# Nanobody swaps against a PTS sugar transporter subunit IIB

The target is subunit IIB of a PTS sugar transporter from Bacillota, part of a bacterial system that phosphorylates sugars as it imports them.

Target sequence: MKILLVCAGGMSTSILMNKMKKYWASIEVPLDVEAVGLAEYNEHYQDFDVILIGPQVSYRQSMIEKETGKPCAAINSTDYALGNCDRIYEQVKTLYEEMENA

Starting nanobody: EVQLVESGGGLVQPGRSLTLSCAASGFTFRVAWVGWYRQAPGKQRELVAAISLASTMYADSVKGRFTISRDNAKNSIYLQMNSLRPEDTALYYCAAFTVREGKLYWGQGTQVTVSS

Predicted structure:
């Protein structure tokens, strides 16, 4: 599974990505997750399945969806800061369910 | 029910080629993450190749030699294995991640043996 995280960056992003890799490994699903900023996502999105959007840039969700054509979900600030991967995984699952029904 | 049925394994000499096939049913194939894993005797199962929605992934040990592909019309996944080596000897599993179940499903496996 390939996830692009569009975010403002920083230590919370690195911690979250490490927690996500551990969580996906526990369910035996390979994860490739990369983080980019608002200036870079439009050059990187094509090889990714879904886009997750950090809380600081969530106001851009509609534009990112329109420009990329990718399924997108914004992570709330609590889940992002604490690395609540079970809740983030449920957001990803919802994106896949929407794609199945489209 | 989800079903994955592998075929195409066998005994081949080093340097030769094989094509593995996996027939899938019981889920929405076109959006599934699908892949091939292998397990050599005494080792853990490892990813060989996968197809996501947007791209493919390969283990470093098979890059340039193996090619994964999918045919959405036939609900099938293929692994073209070229320049086979004795180290590629393993039981090869087809796998799919189904969003509805939130986990990997596994086929029964097909044996590939590379020996002179």
């Amino acid at each position: 599974m390939k996830i692009l995280l569009v975010c403002a960056g920083g230590m919370s992003t690195s911690i979250l990505m490490n927690k996500m890799k551990k969580y996906w490994a526990s369910i035996e699903v390979p994860l490739d997750v990369e983080a980019v900023g608002l200036a870079e996502y439009n050059e990187h999105y094509q090889d990714f399945d879904v886009i997750l959007i950090g809380p600081q840039v969530s106001y851009r969700q509609s534009m990112i969806e329109k420009e990329t054509g990718k399924p997108c979900a914004a992570i709330n600030s609590t889940d992002y800061a604490l690395g609540n991967c079970d809740r983030i995984y449920e957001q990803v699952k919802t994106l896949y369910e929407e794609m199945e029904n489209a | 029910e989800v079903q994955l049925v592998e075929s195409g394994g066998g005994l081949v000499q080093p340097g030769r080629s094989l094509t593995l096939s996996c027939a899938a049913s019981g889920f929405t194939f076109r959006v599934a993450w699908v892949g091939w894993y292998r397990q050599a005797p005494g080792k853990q199962r490892e990813l060989v190749a996968a197809i996501s929605l947007a791209s493919t992934m390969y283990a470093d040990s098979v890059k340039g030699r193996f090619t994964i592909s999918r045919d959405n019309a036939k609900n099938s996944i293929y692994l073209q294995m070229n320049s086979l080596r004795p180290e590629d000897t393993a039981l090869y599993y087809c796998a799919a991640f189904t969003v509805r179940e939130g986990k990997l499903y596994w086929g029964q496996g097909t044996q590939v043996t590379v020996s002179s």

The site on the target includes a helix bearing Tyr89, Tyr96, Glu97, Met99 and Glu100, the strand residues Met1 and Lys2, and two loop stretches, Glu28 to Pro30 and Asp47 to Asp49.

All structures and effects on binding come from predicting complexes and scoring their interfaces, not from measurement. Each design is compared with the template, the best design so far, which is initially the starting nanobody.

## Leu53→Val

Swapping Leu53 for valine in the binder's CDR2 loop is predicted to weaken binding greatly. Leucine rests against target Asp49, Tyr96 and Met99, and its backbone hydrogen-bonds to Asp49. With valine, the nanobody cannot be placed reliably. Both residues are hydrophobic, so leucine's reach and shape probably matter.

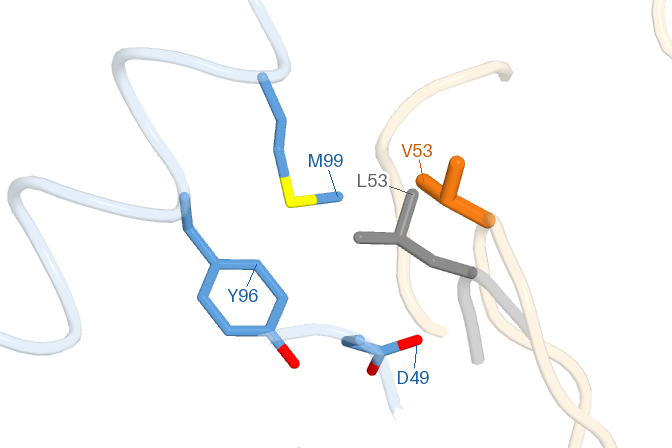
Leu53→Val, with the old side chain gray, the new one orange, and target Asp49, Tyr96 and Met99 blue. Here and below, any dashes link polar atoms that lie close in one sampled model; only those that persist from model to model count as bonds in the text.

## Val99→Asp

The design with Val99→Asp in CDR3 scores far below the template. Valine lies against Tyr96, Glu97 and Glu100 on the target helix, whereas aspartate yields no dependable complex. The swap likely trades a nonpolar contact for repulsion from the glutamates.

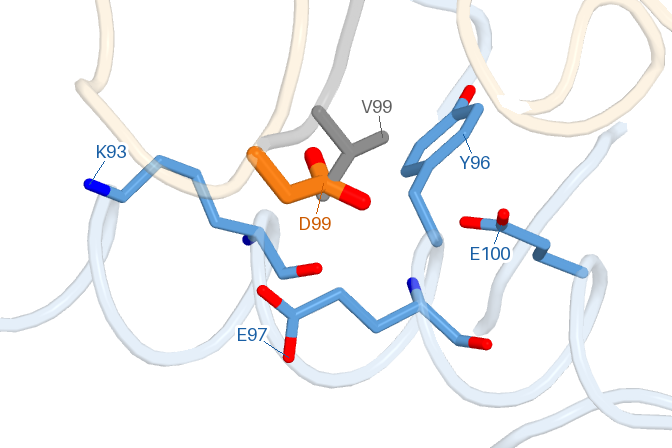
Val99→Asp beside target Lys93, Tyr96, Glu97 and Glu100.

## Phe97→Val

Predicted binding is weaker with Phe97→Val in CDR3. The phenyl ring contacts target Met1 and Tyr89, and without it the binding arrangement becomes uncertain. Valine is presumably too small to span the same surface.

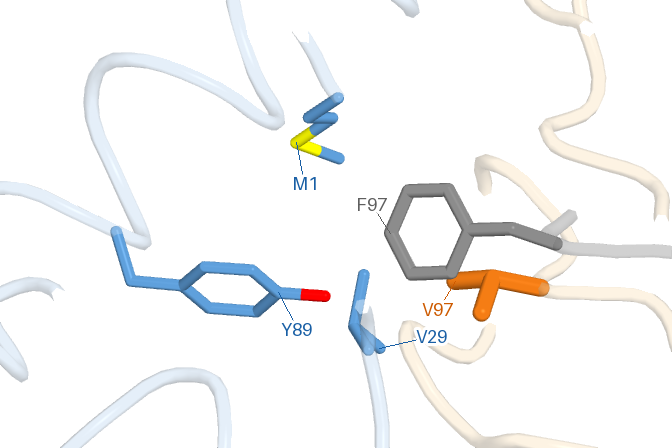
Phe97→Val with target Met1, Val29 and Tyr89.

## Leu104→Lys

Leu104→Lys in CDR3 leaves predicted affinity about the same. Leucine sits against target Glu28 and Val29; lysine instead forms a salt bridge with Glu28 and hydrogen-bonds to its backbone. Elsewhere, binder Arg100 gains contacts while Val31 and Ala54 lose some, so the changes may cancel. The swap is not kept.

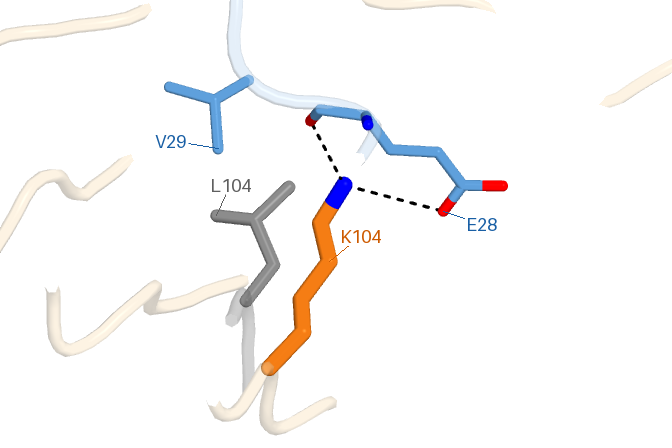
Leu104→Lys next to target Glu28 and Val29.

## Val31→Ile

With Val31→Ile in CDR1, the design scores roughly level with the template, which stays in place. Valine touches target Met99 and Glu100, while isoleucine retains only Glu100. The binder also loses Gly102's hydrogen bond to target Tyr89 and Leu104's contact with Val29, at no evident cost.

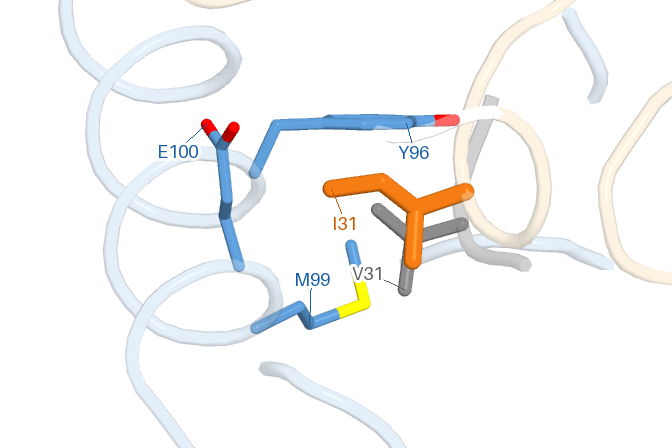
Val31→Ile near target Tyr96, Met99 and Glu100.

## Gly102→Leu

Predicted affinity is much lower after Gly102→Leu in CDR3. The glycine backbone hydrogen-bonds to target Tyr89, but the leucine design has no trustworthy placement. A branched, wholly nonpolar side chain may fit poorly here, though the contacts do not establish the cause.

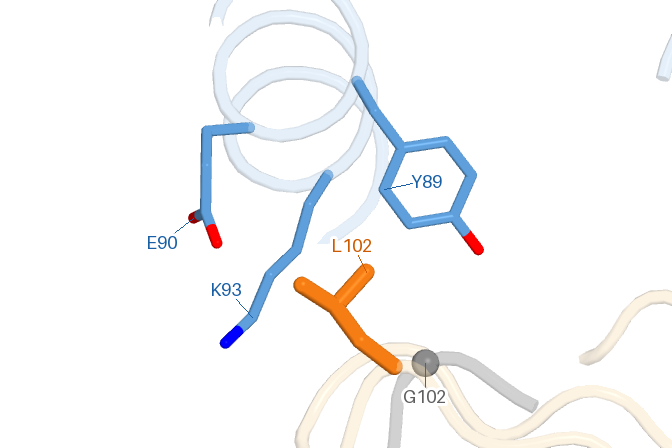
Gly102→Leu alongside target Tyr89, Glu90 and Lys93.

## Ser55→Lys

Ser55→Lys in CDR2 is far inferior by the score. Serine hydrogen-bonds to target Lys2 and the backbone of Asp47. No convincing complex emerges with lysine, plausibly because it brings a long, positively charged side chain up to Lys2.

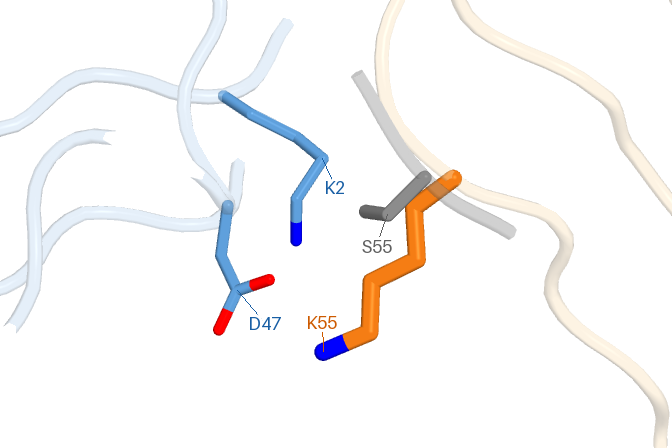
Ser55→Lys with target Lys2 and Asp47.

## Ser55→His

Ser55→His makes little difference to predicted binding. Histidine leans on target Lys2 in place of serine's hydrogen bonds, and binder Phe97 loses contact with target Met1. Those bonds therefore seem replaceable. Since histidine is mostly neutral, charge or length is the likelier trouble with lysine. The template keeps serine.

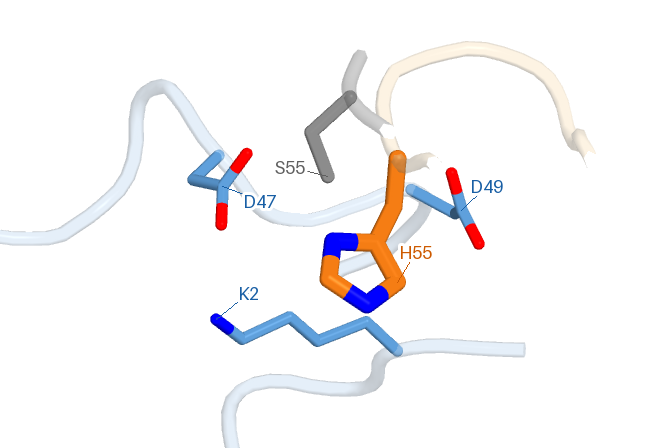
Ser55→His beside target Lys2, Asp47 and Asp49.

## Ser52→Tyr

Predicted binding is much weaker with Ser52→Tyr in CDR2. Serine hydrogen-bonds to target Asp49, while tyrosine leaves the nanobody without a well-defined position. Tyrosine also has a hydroxyl, but its bulky ring probably crowds the approach to this loop.

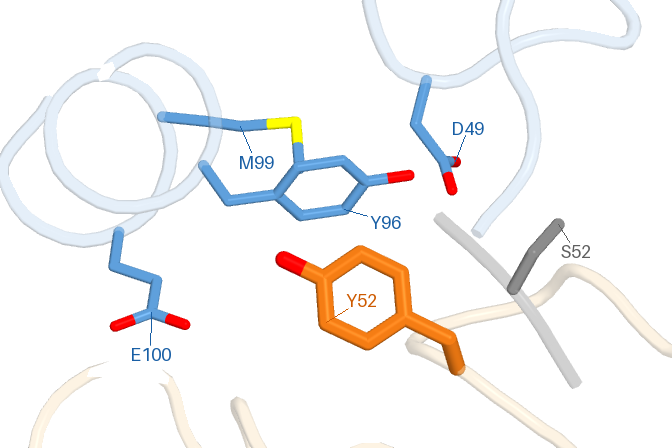
Ser52→Tyr near target Asp49, Tyr96, Met99 and Glu100.

## Ser52→Gly

Ser52→Gly is predicted to strengthen binding greatly. Glycine gives up the hydrogen bond and only grazes target Asp49, but binder Ser55 now bonds to Asp49 through both backbone and side chain. Binder Trp33 also reaches target Val29, while Ala54 leaves target Phe48.

Extra room or backbone freedom may let CDR2 settle more closely, so removing one bond can pay off through the neighbours. This design becomes the template.

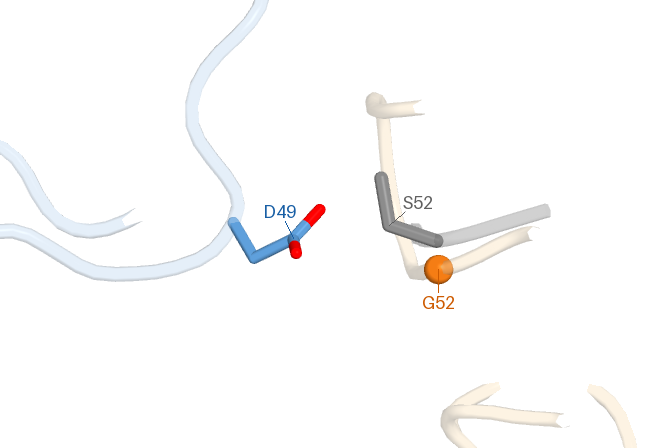
Ser52→Gly next to target Asp49.

## Lys103→Glu

Reversing a CDR3 charge with Lys103→Glu leaves the score essentially unchanged. Lysine only brushes target Ile27 and Tyr89, and glutamate only Tyr89, which suggests a peripheral position where charge matters little. Lysine is retained.

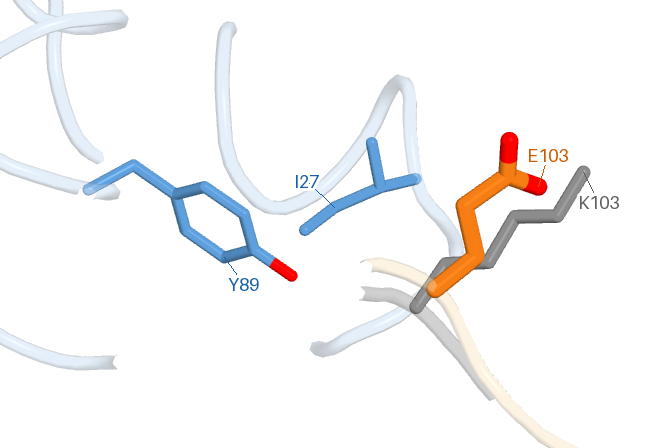
Lys103→Glu with target Ile27 and Tyr89.

## Gly52→Ala

The Gly52→Ala design scores below the template. Neither residue has much contact with target Asp49. With alanine, however, binder Leu53 loses its backbone hydrogen bond and packing with Asp49, and Ala54 parts from target Asp47. Even a methyl group seems to disturb the loop, consistent with glycine outranking serine and tyrosine. Glycine stays.

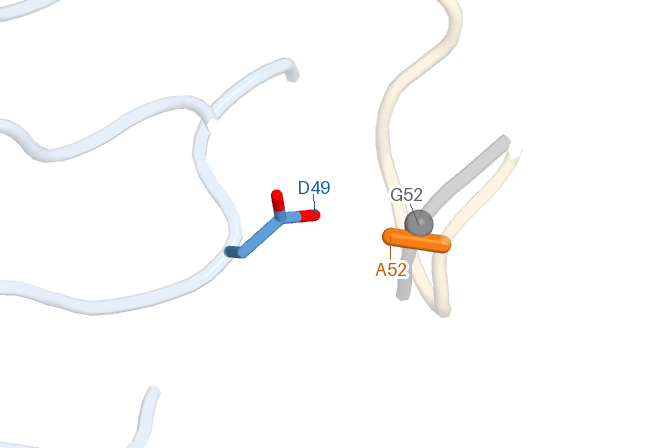
Gly52→Ala beside target Asp49.

## Ala54→Arg

Ala54→Arg in CDR2 sharply lowers predicted affinity. Alanine nestles against target Asp47 and hydrogen-bonds through its backbone to Asp49; arginine gives no reliable arrangement. Although acidic neighbours might seem to invite a positive charge, there is probably too little room for so large a residue.

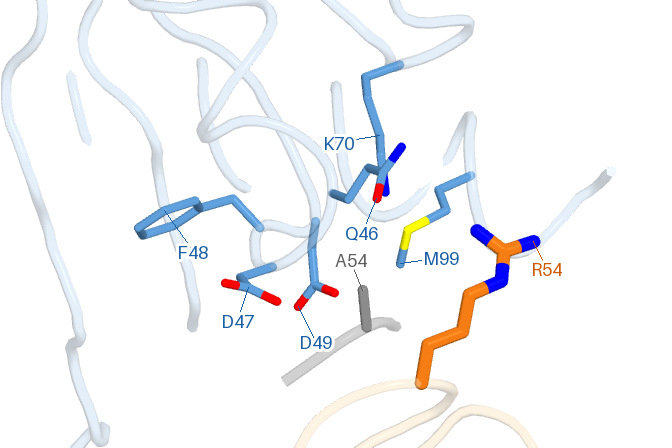
Ala54→Arg among target Gln46, Asp47, Phe48, Asp49, Lys70 and Met99.

## Thr98→Ile

Predicted binding is stronger with Thr98→Ile in CDR3. Neither residue makes a consistent contact with the target, so the effect appears indirect. Binder Leu53 picks up target Tyr96, and Phe97 trades Tyr96 for Ile27 and Val29. Binder Ala54 and Val99 lose target Asp47 and Glu97, respectively.

Isoleucine may reshape CDR3 so that its neighbours meet more nonpolar surface. The swap joins Gly52 in the template.

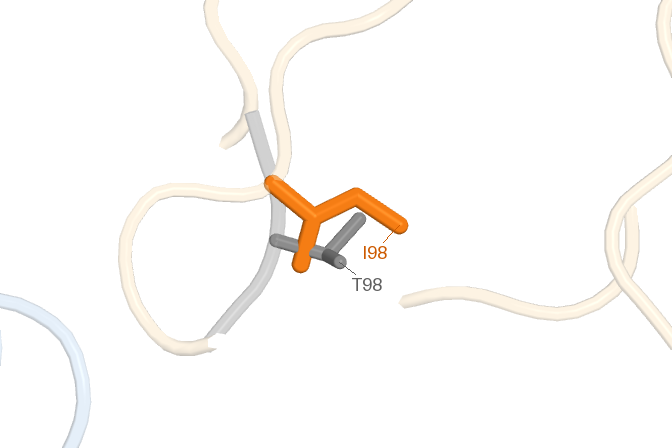
Thr98→Ile, with no target residue close enough to be drawn.

## Gly102→Lys

The design with Gly102→Lys scores far above the template. Glycine scarcely reaches target Tyr89 in this template, whereas lysine lies along Tyr23, Ile27 and Tyr89 and hydrogen-bonds to Tyr23. Binder Trp106 gains target Glu28, and Phe97 loses target Met1.

Lysine's flexible carbon chain and polar tip plausibly suit a nonpolar patch edged by a hydroxyl. Leucine lacks that reach and tip, although it was tried on an earlier template. Lys102 is carried forward.

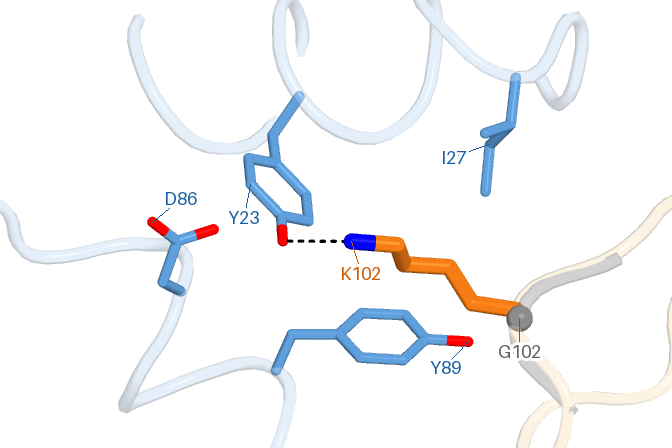
Gly102→Lys with target Tyr23, Ile27, Asp86 and Tyr89.

## Phe97→Tyr

Predicted affinity holds about steady with Phe97→Tyr. The ring keeps its contacts with target Ile27, Val29 and Tyr89, while tyrosine adds packing on Trp24 and hydrogen bonds to Trp24 and Tyr89. Binder Val31 loses target Tyr96. That loss, or the cost of stripping water from the hydroxyl, may offset the new bonds. Phenylalanine remains.

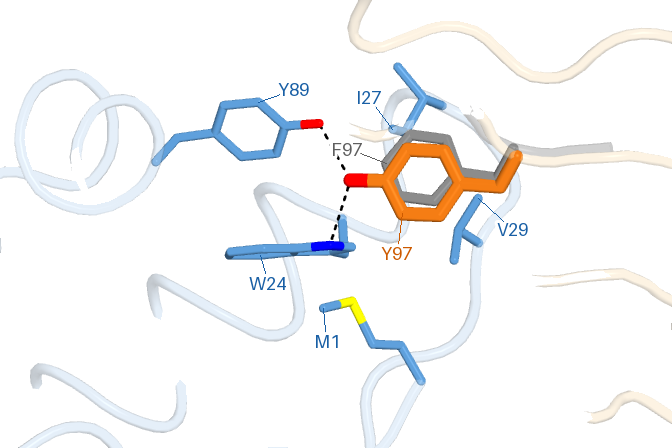
Phe97→Tyr among target Met1, Trp24, Ile27, Val29 and Tyr89.

## Ser52→Gly/Thr98→Ile/Gly102→Lys

The best design overall carries Ser52→Gly/Thr98→Ile/Gly102→Lys. It scores far above the starting nanobody, and its interface is confidently predicted.

Its sequence: EVQLVESGGGLVQPGRSLTLSCAASGFTFRVAWVGWYRQAPGKQRELVAAIGLASTMYADSVKGRFTISRDNAKNSIYLQMNSLRPEDTALYYCAAFIVREKKLYWGQGTQVTVSS

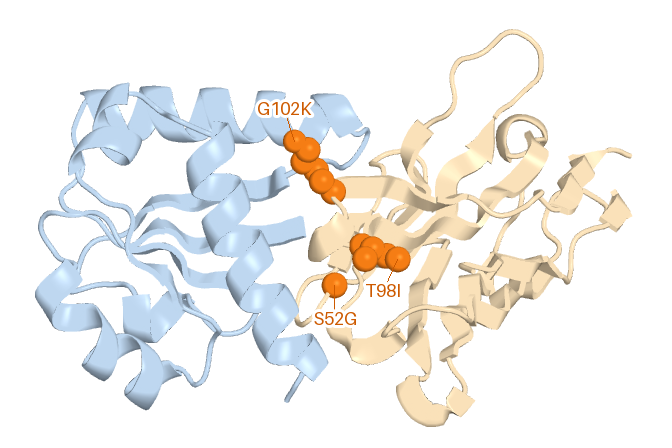
The whole final complex, with the target pale blue, the binder pale orange, and the side chains that differ from the start as orange spheres.

## What this target wants from a binder

Around target Asp49, the predictions favor a compact CDR2 that can hydrogen-bond through its backbone. That means glycine at binder position 52, leucine at 53 reaching target Tyr96 and Met99, and a small residue such as alanine at 54. Serine suits 55, where histidine is comparable on the starting template.

In CDR3, they favor an aromatic ring at 97 against target Ile27, Val29 and Tyr89, isoleucine at 98 as likely indirect support, and nonpolar valine at 99 against the helix. At 102 they prefer lysine, which both packs and hydrogen-bonds to target Tyr23. Binder positions 31, 103 and 104 tolerate the swaps tried without gaining from them.

The predictions argue against adding a side chain at binder position 52, shrinking 53 or 97, and placing arginine at 54, lysine at 55, aspartate at 99 or leucine at 102. An added hydrogen bond or salt bridge does not by itself raise predicted affinity, so judge each swap by what happens to the rest of the interface as well.